# Designing a minibinder against arsenate reductase

A cysteine in a loop, with lysine and arginine side chains nearby, is the landmark of this site on the target, bacterial arsenate reductase. Every structure and effect here comes from computer prediction, without lab measurement.

Target: MAKITIYHKPTCSTCREAIGLLKDSGESFTAINYYEQPFDKKRLKALLNKAGLSPKDVLRTKEDVYKELGLAKKTLTDDELIELMVKHPDLIQRPLVEKGDEAILARPAESIKKLL

Starting binder: SREREIRRDVENLRALVWVMKQPGSVVDKIEMAEFVRRETKSEELKRFLDWVAEEGEESMEMSKAAERKVIRELVVEVKKQLGRVERLQ

Predicted starting complex, target first:
């Protein structure tokens, strides 16, 4: 059976909630703090493709770094967005969860049940 | 049960205290406070967390004095809820 991997940030309430649901399910899973084990461009792109999401779909626009970089006034390609997200992980919406050939953005956290 | 609800509130408040003490994103602090507010069934705690949200409003950097005040009040609230649990035992 394919193993579940959740990419999370420890201070994120939705991540905490999703991890709780995984623990309650009894499923085996790996939790990766992507601030300690960072994405590279290839892995982030592959994960988003697996989830059927564009980089824009997972862009956190409320973060200070989004404002500091002036991203609201720029037109960026998907590759440019992914490069910025790798450099500035605060820009990445979380948690991202994968199981085999499936992946999702678990927002709301309850959507993680689709992988169970 | 009322005890289970209070224990959940304690756990969530402790997580909020921990998040508030971390360096970094004010967005995470605000979202954690909103999560705790949604999860509690206590109207008293909801009103307390409304005050917390006002002190941490995203539009401006929260002053360090305001942040320390919020942390102190959260710690007091955790102790209050723990006392309630102990009295139910």
């Amino acid at each position: 059976m394919a193993k579940i991997t959740i990419y999370h940030k420890p201070t994120c309430s939705t991540c905490r909630e999703a991890i709780g649901l995984l623990k309650d399910s009894g499923e085996s899973f790996t939790a990766i703090n992507y601030y300690e084990q960072p994405f590279d461009k290839k892995r982030l792109k592959a994960l988003l493709n697996k989830a059927g999401l564009s980089p824009k779909d997972v862009l956190r626009t409320k973060e200070d770094v989004y404002k500091e970089l002036g991203l609201a006034k720029k037109t960026l390609t998907d590759d440019e967005l992914i490069e910025l997200m790798v450099k500035h992980p605060d820009l990445i919406q979380r948690p991202l969860v994968e199981k085999g050939d499936e992946a999702i953005l678990a927002r709301p956290a309850e959507s993680i049940k689709k992988l169970l | 049960s009322r005890e289970r609800e209070i224990r959940r509130d304690v756990e969530n408040l402790r997580a909020l205290v921990w998040v508030m003490k971390q360096p970094g994103s004010v967005v995470d602090k605000i979202e954690m406070a909103e999560f705790v507010r949604r999860e509690t069934k206590s109207e008293e705690l909801k009103r307390f967390l409304d005050w917390v949200a006002e002190e941490g409003e995203e539009s401006m950097e929260m002053s360090k004095a305001a942040e320390r005040k919020v942390i102190r009040e959260l710690v007091v609230e955790v102790k209050k809820q723990l006392g309630r649990v102990e009295r139910l035992q």

The cysteine is target Cys12. Each round makes substitutions in the reference, the best binder so far, beginning with this 89-residue helical design.

## Round 1

Q: What comes of changing alanine 15 to methionine, methionine 32 to glutamine and lysine 41 to serine?

A: The predicted effect is strongly negative. In the reference, Ala15 in helix 1 grazes target Arg16, Met32 in helix 2 rests against target Ser13 and Arg16, and loop residue Lys41 has no steady partner. The variant cannot be placed reliably.

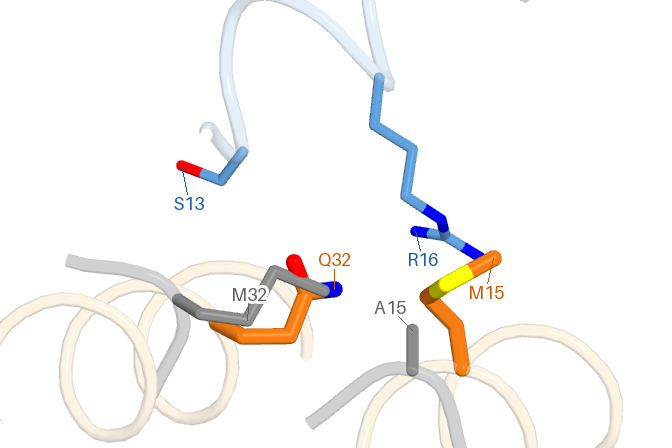
Methionine 32 to glutamine and alanine 15 to methionine, overlaid on the reference pose, with old side chains gray, new ones orange, and target Ser13 and Arg16 blue. Throughout, dashed lines are the polar contacts of just the one model drawn; the text goes by what most predictions agree on, which may be fewer bonds.

## Round 2

Q: What about methionine 32 to glutamine alone?

A: It has a large negative predicted effect. No dependable pose remains, perhaps because a polar amide gives up methionine's packing, which this design may need.

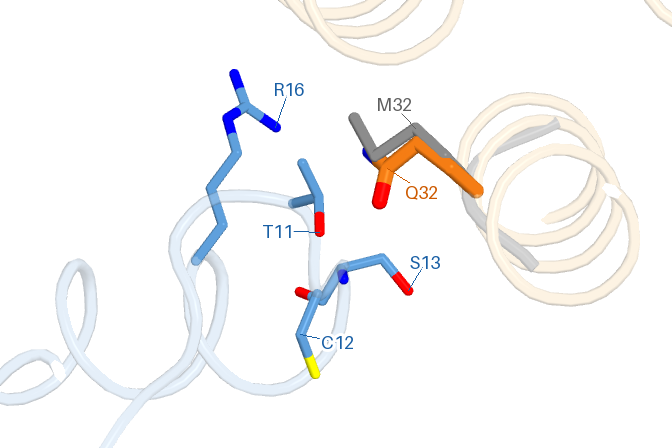
Methionine 32 to glutamine, overlaid near target Ser13 and Arg16.

## Round 3

Q: How do glutamate 31 to aspartate and phenylalanine 35 to methionine fare?

A: The prediction is strongly negative, and the pose uncertain. In helix 2, Glu31 ordinarily forms a salt bridge with target Arg60, while Phe35 covers target Ser13 and Glu17. The shorter acid, the missing ring or both could be responsible.

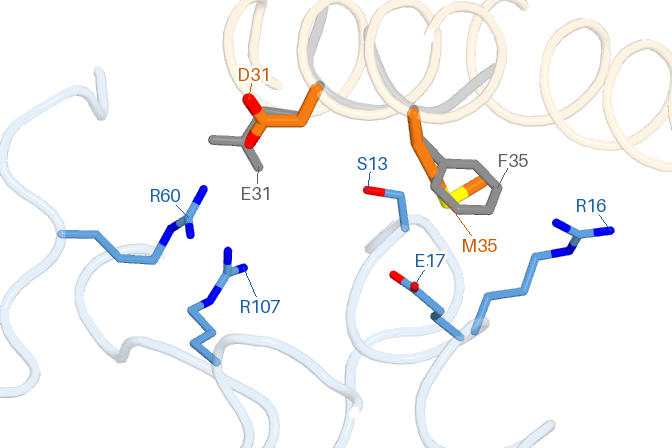
Both substitutions, overlaid near target Ser13, Glu17 and Arg60.

## Round 4

Q: And phenylalanine 35 to asparagine?

A: The predicted effect is strongly negative. The binder finds no clear placement, suggesting that a small amide cannot replace the ring's broad contact with target Ser13 and Glu17.

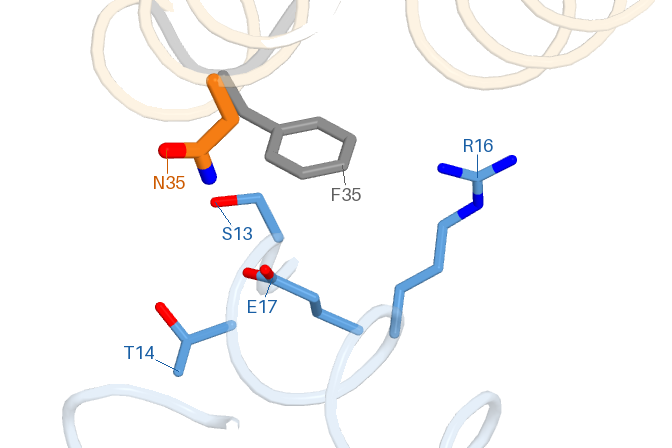
Phenylalanine 35 to asparagine, overlaid near target Ser13 and Glu17.

## Round 5

Q: What does aspartate 28 to asparagine do?

A: A large negative effect is predicted. Asp28, in helix 2, forms salt bridges with target Lys9, Arg60 and Arg94 and hydrogen-bonds to target Thr11. The similarly sized but neutral asparagine yields no reliable pose, so the charge probably matters, despite target Glu63 nearby.

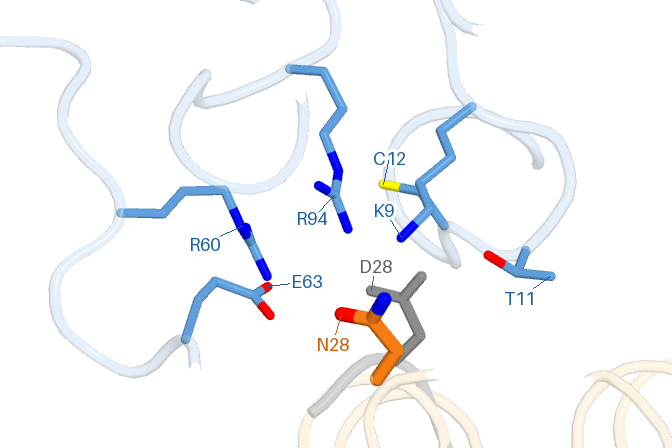
Aspartate 28 to asparagine, overlaid near target Lys9, Arg60 and Arg94.

## Round 6

Q: What about aspartate 28 to glutamate?

A: This too is strongly negative in prediction, with no settled pose. Glutamate keeps the charge but adds a carbon, so the target's basic cluster seems to need aspartate's length as well.

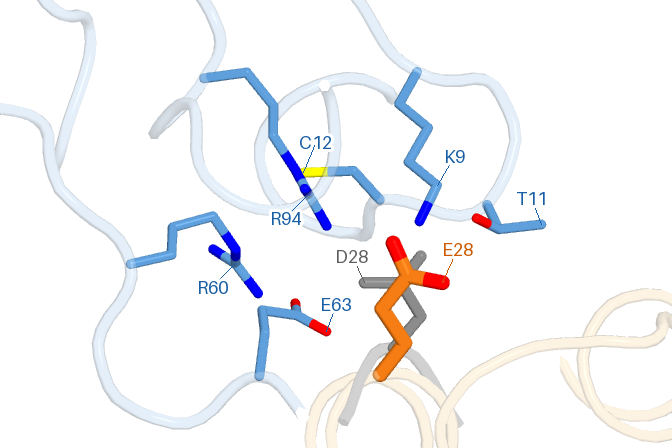
Aspartate 28 to glutamate, overlaid near target Lys9, Arg60 and Arg94.

## Round 7

Q: What follows from alanine 15 to methionine, methionine 32 to glutamine and glutamate 67 to arginine?

A: The predicted effect is strongly positive, and this becomes the reference. Met15 lies against target Arg16, to which Gln32 hydrogen-bonds. In helix 4, previously unengaged position 67 forms a salt bridge with target Asp64, and binder Lys64 gains one with target Glu68.

Charge matching at this acidic patch plausibly explains the contrast with round 1, although that variant also lacked Lys41.

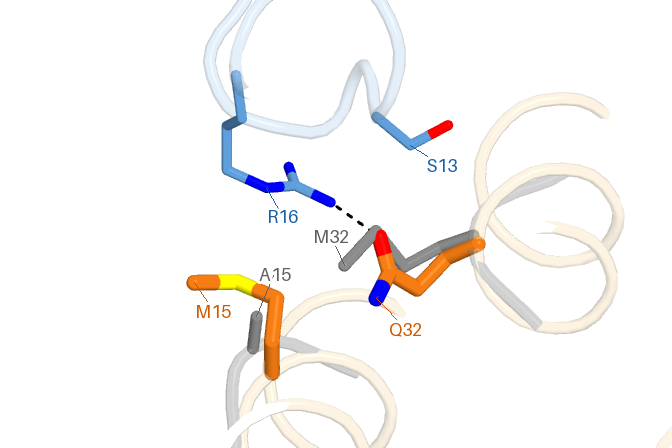
Methionine 32 to glutamine and alanine 15 to methionine beside target Ser13 and Arg16.

## Round 8

Q: How do glutamate 31 to lysine, glutamine 32 to tyrosine and phenylalanine 35 to leucine fare?

A: Their predicted effect is strongly negative, leaving no trustworthy pose. Lysine may repel target Arg60, Glu31's partner, but the other substitutions could also contribute.

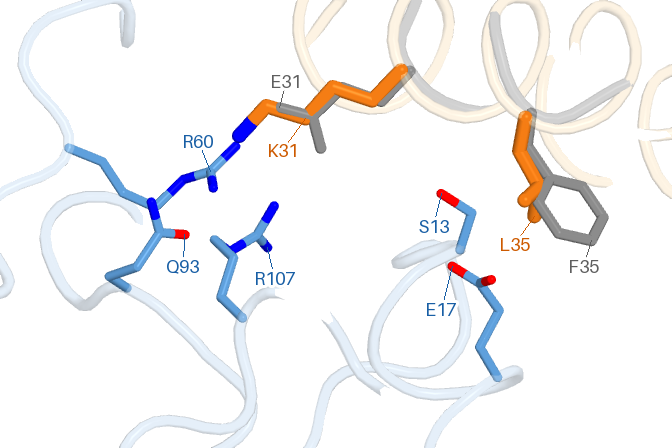
Phenylalanine 35 to leucine and glutamate 31 to lysine, overlaid near target Ser13, Glu17 and Arg60.

## Round 9

Q: And aspartate 28 to asparagine with phenylalanine 35 to glutamine?

A: The prediction is strongly negative. Placement becomes uncertain, consistent with the separate losses of this charge and this ring in rounds 5 and 4.

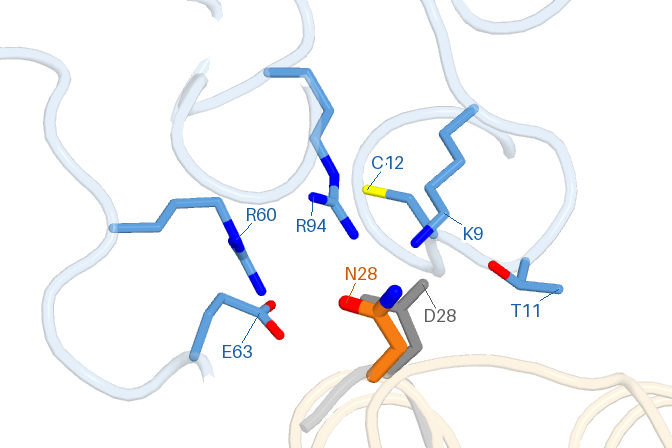
Aspartate 28 to asparagine, overlaid near target Lys9, Arg60 and Arg94.

## Round 10

Q: What do glutamine 32 to histidine and phenylalanine 35 to histidine do?

A: They have a large negative predicted effect. His32 touches target Ser13 but loses the hydrogen bond to target Arg16. His35 keeps phenylalanine's partners and adds a hydrogen bond to target Glu17, which apparently cannot offset the lost bond or the more polar ring.

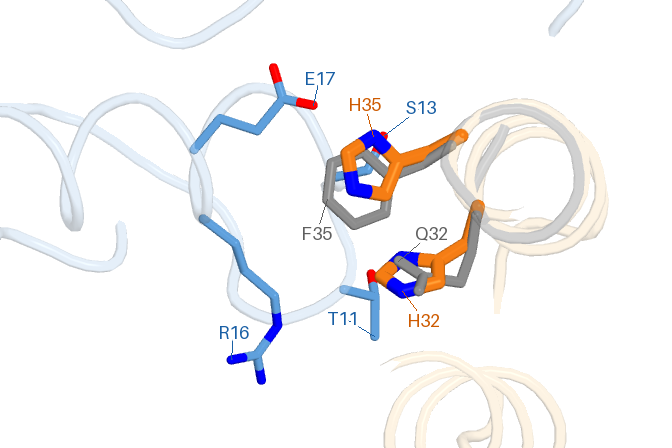
Both histidine substitutions beside target Ser13, Arg16 and Glu17.

## Round 11

Q: What comes of glycine 56 to leucine?

A: The predicted effect is positive, and Leu56 joins the reference. Neither residue steadily contacts the target, though binder Glu31 gains a salt bridge with target Arg107. Leucine may stabilize helix 3, where it sits, but no direct contact explains the result.

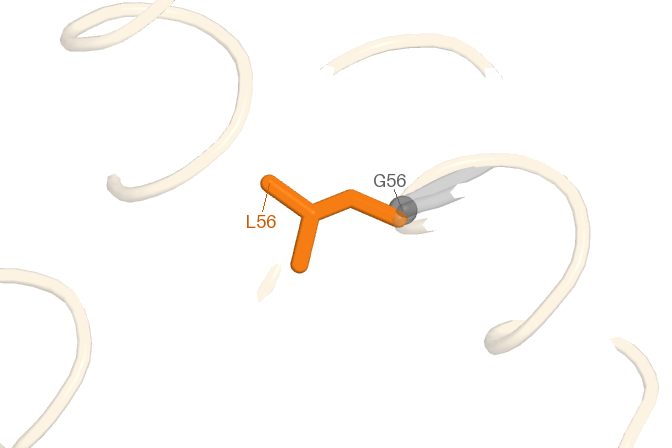
Glycine 56 to leucine, with no target residue close enough to draw.

## Round 12

Q: What about valine 27 to tyrosine with aspartate 28 to glutamate?

A: A strongly negative effect is predicted, without a reliable pose. Val27, in helix 2, nestles against target Lys62 and Glu63. Tyrosine might crowd them, but Glu28 alone was already damaging in round 6.

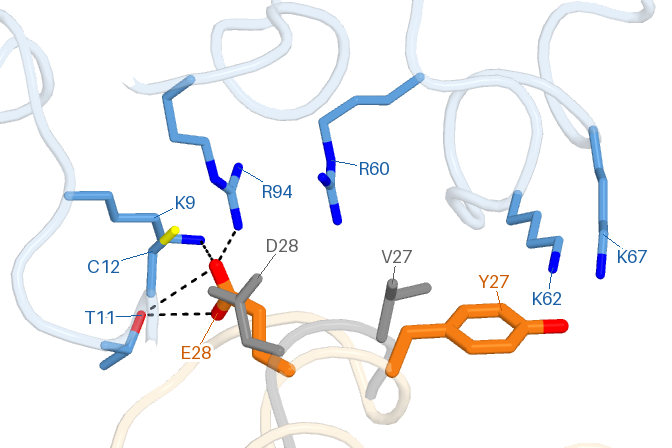
Both substitutions beside target Lys9, Arg60, Lys62 and Arg94.

## Round 13

Q: How do serine 25 to proline, aspartate 28 to glutamate and glutamine 32 to arginine fare?

A: The predicted effect is strongly negative, and the pose unresolved. Proline lacks the hydroxyl of loop residue Ser25, which hydrogen-bonds to target Glu63, and arginine could repel target Arg16. Again, Glu28 may suffice as an explanation.

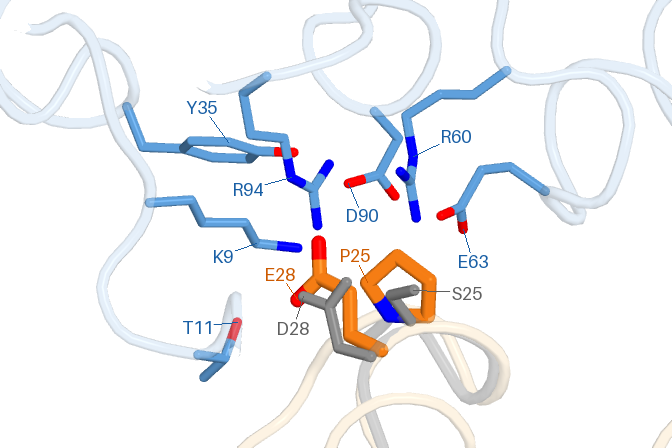
Aspartate 28 to glutamate and serine 25 to proline, overlaid near target Lys9, Arg60 and Glu63.

## Round 14

Q: And leucine 16 to phenylalanine with glutamine 32 to asparagine?

A: The prediction is positive, and both enter the reference. Asn32 keeps the hydrogen bond to target Arg16 and adds one to the backbone of target Thr11. Binder Glu31 also picks up its salt bridge with target Arg60 again. Binder position 16, in helix 1, has no steady contact before or after, so the shorter amide is the likelier cause, though it is not tested alone.

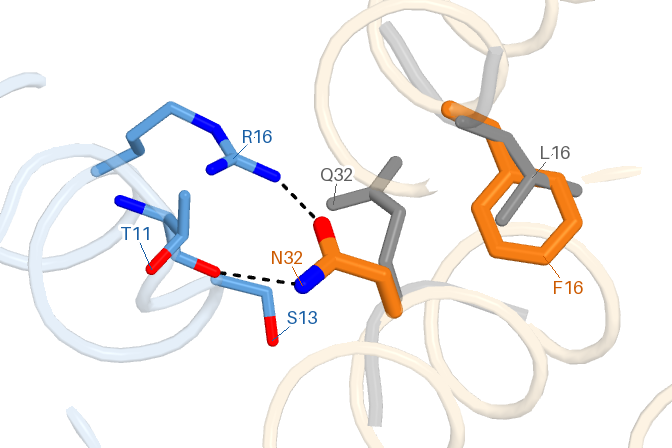
Both substitutions, shown with target Thr11, Ser13 and Arg16.

## Round 15

Q: What does glutamate 34 to arginine do?

A: The predicted effect is about neutral, so the reference stands. Neither side chain engages the target from this helix 2 position, which may explain the tolerance. Binder Met60 settles against target Lys62 without evident benefit.

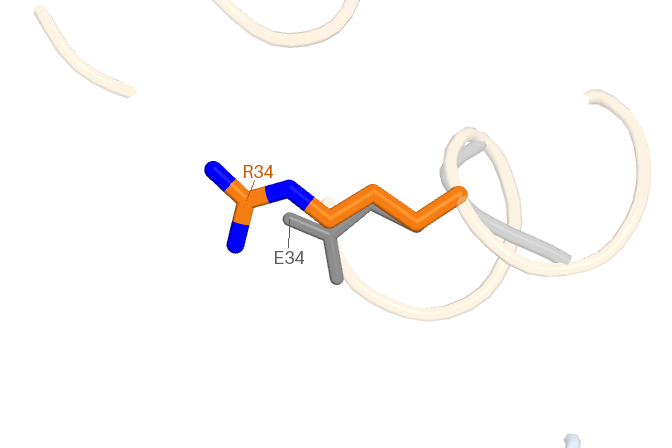
Glutamate 34 to arginine, with no target residue near enough to show.

## Round 16

Q: What follows from asparagine 32 to lysine, phenylalanine 35 to leucine and arginine 67 to asparagine?

A: Their predicted effect is strongly negative, with no clear placement. The hydrogen-bonding amide, the ring and the charge facing target Asp64 disappear together, so their shares cannot be separated.

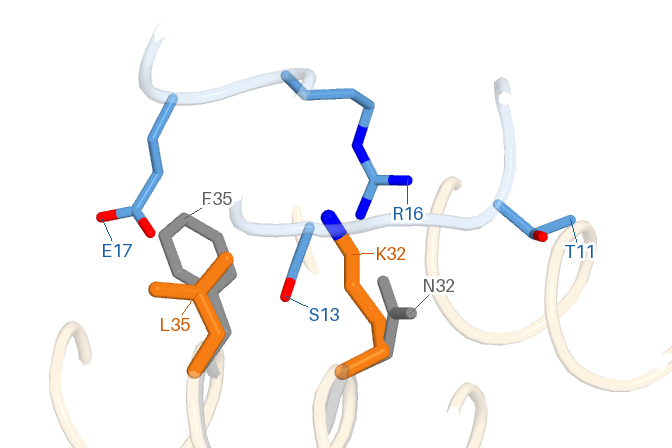
Asparagine 32 to lysine and phenylalanine 35 to leucine, overlaid near target Thr11, Arg16 and Glu17.

## Round 17

Q: What about aspartate 28 to glutamine, phenylalanine 35 to tyrosine and methionine 60 to serine?

A: A large negative effect is predicted, and no dependable pose emerges. Met60, in helix 3, only brushes target Lys62 and Lys67. Losing Asp28's charge is the leading suspect, leaving tyrosine's own effect unknown.

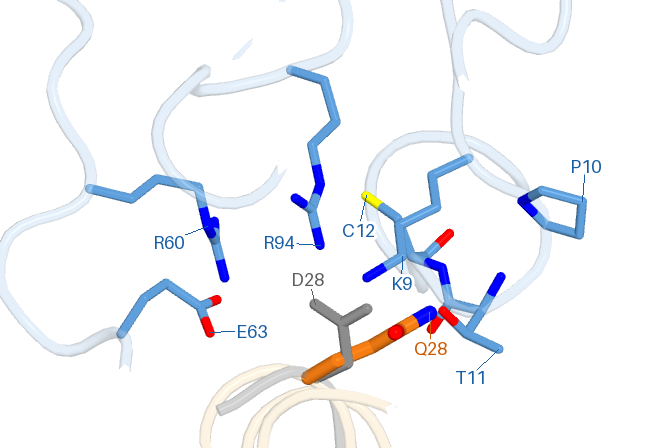
Aspartate 28 to glutamine, overlaid near target Lys9, Arg60 and Arg94.

## Round 18

Q: How do valine 19 to tyrosine and glutamate 31 to arginine fare?

A: The prediction is strongly negative, and the pose uncertain. Val19, in helix 1, sits against target Thr11, where tyrosine may be too bulky. Arginine would face like charges in target Arg60 and Arg107, Glu31's partners.

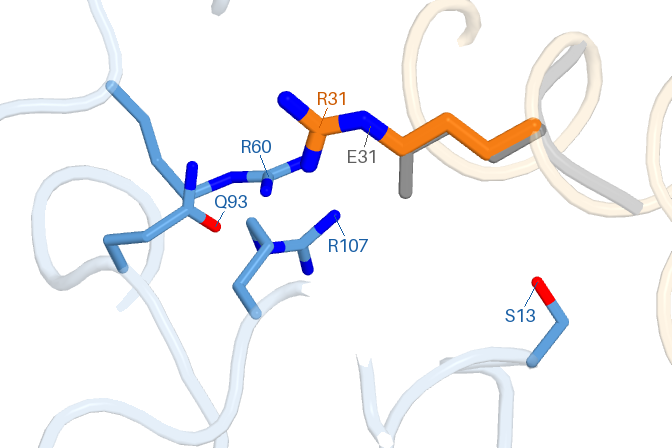
Glutamate 31 to arginine, overlaid near target Arg60 and Arg107.

## What this target wants

The best design comes from round 14 and is predicted to be far better than the start. It carries Met15, Phe16, Asn32, Leu56 and Arg67.

Final binder: SREREIRRDVENLRMFVWVMKQPGSVVDKIENAEFVRRETKSEELKRFLDWVAEELEESMEMSKAARRKVIRELVVEVKKQLGRVERLQ

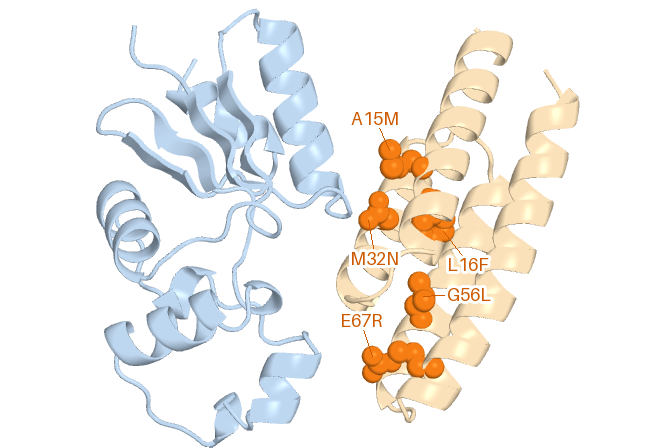
The final complex, with the target pale blue, the binder pale orange and side chains that differ from the start as orange spheres.

The predictions favor a short acid, aspartate, at binder position 28, facing target Lys9, Arg60 and Arg94, and phenylalanine at 35, over target Ser13 and Glu17. Single substitutions support both. Combined substitutions suggest glutamate at 31 for target Arg60 and Arg107, a small amide at 32 for target Thr11 and Arg16, and arginine at 67 for target Asp64. Away from the interface, leucine is favored over glycine at 56.

Around this core, the modelled binder lays Met15 against target Arg16, Trp18 and Val19 against target Thr11, and Val27 against target Lys62 and Glu63. Its Arg38 and Lys64 pair with target Glu17 and Glu68, respectively.

The predictions argue against neutralizing or lengthening Asp28, replacing Phe35 with a small polar residue, or putting glutamine at 32 without supporting changes. Positive charges at 31 or 32 also look unfavorable, though they appear only alongside other substitutions.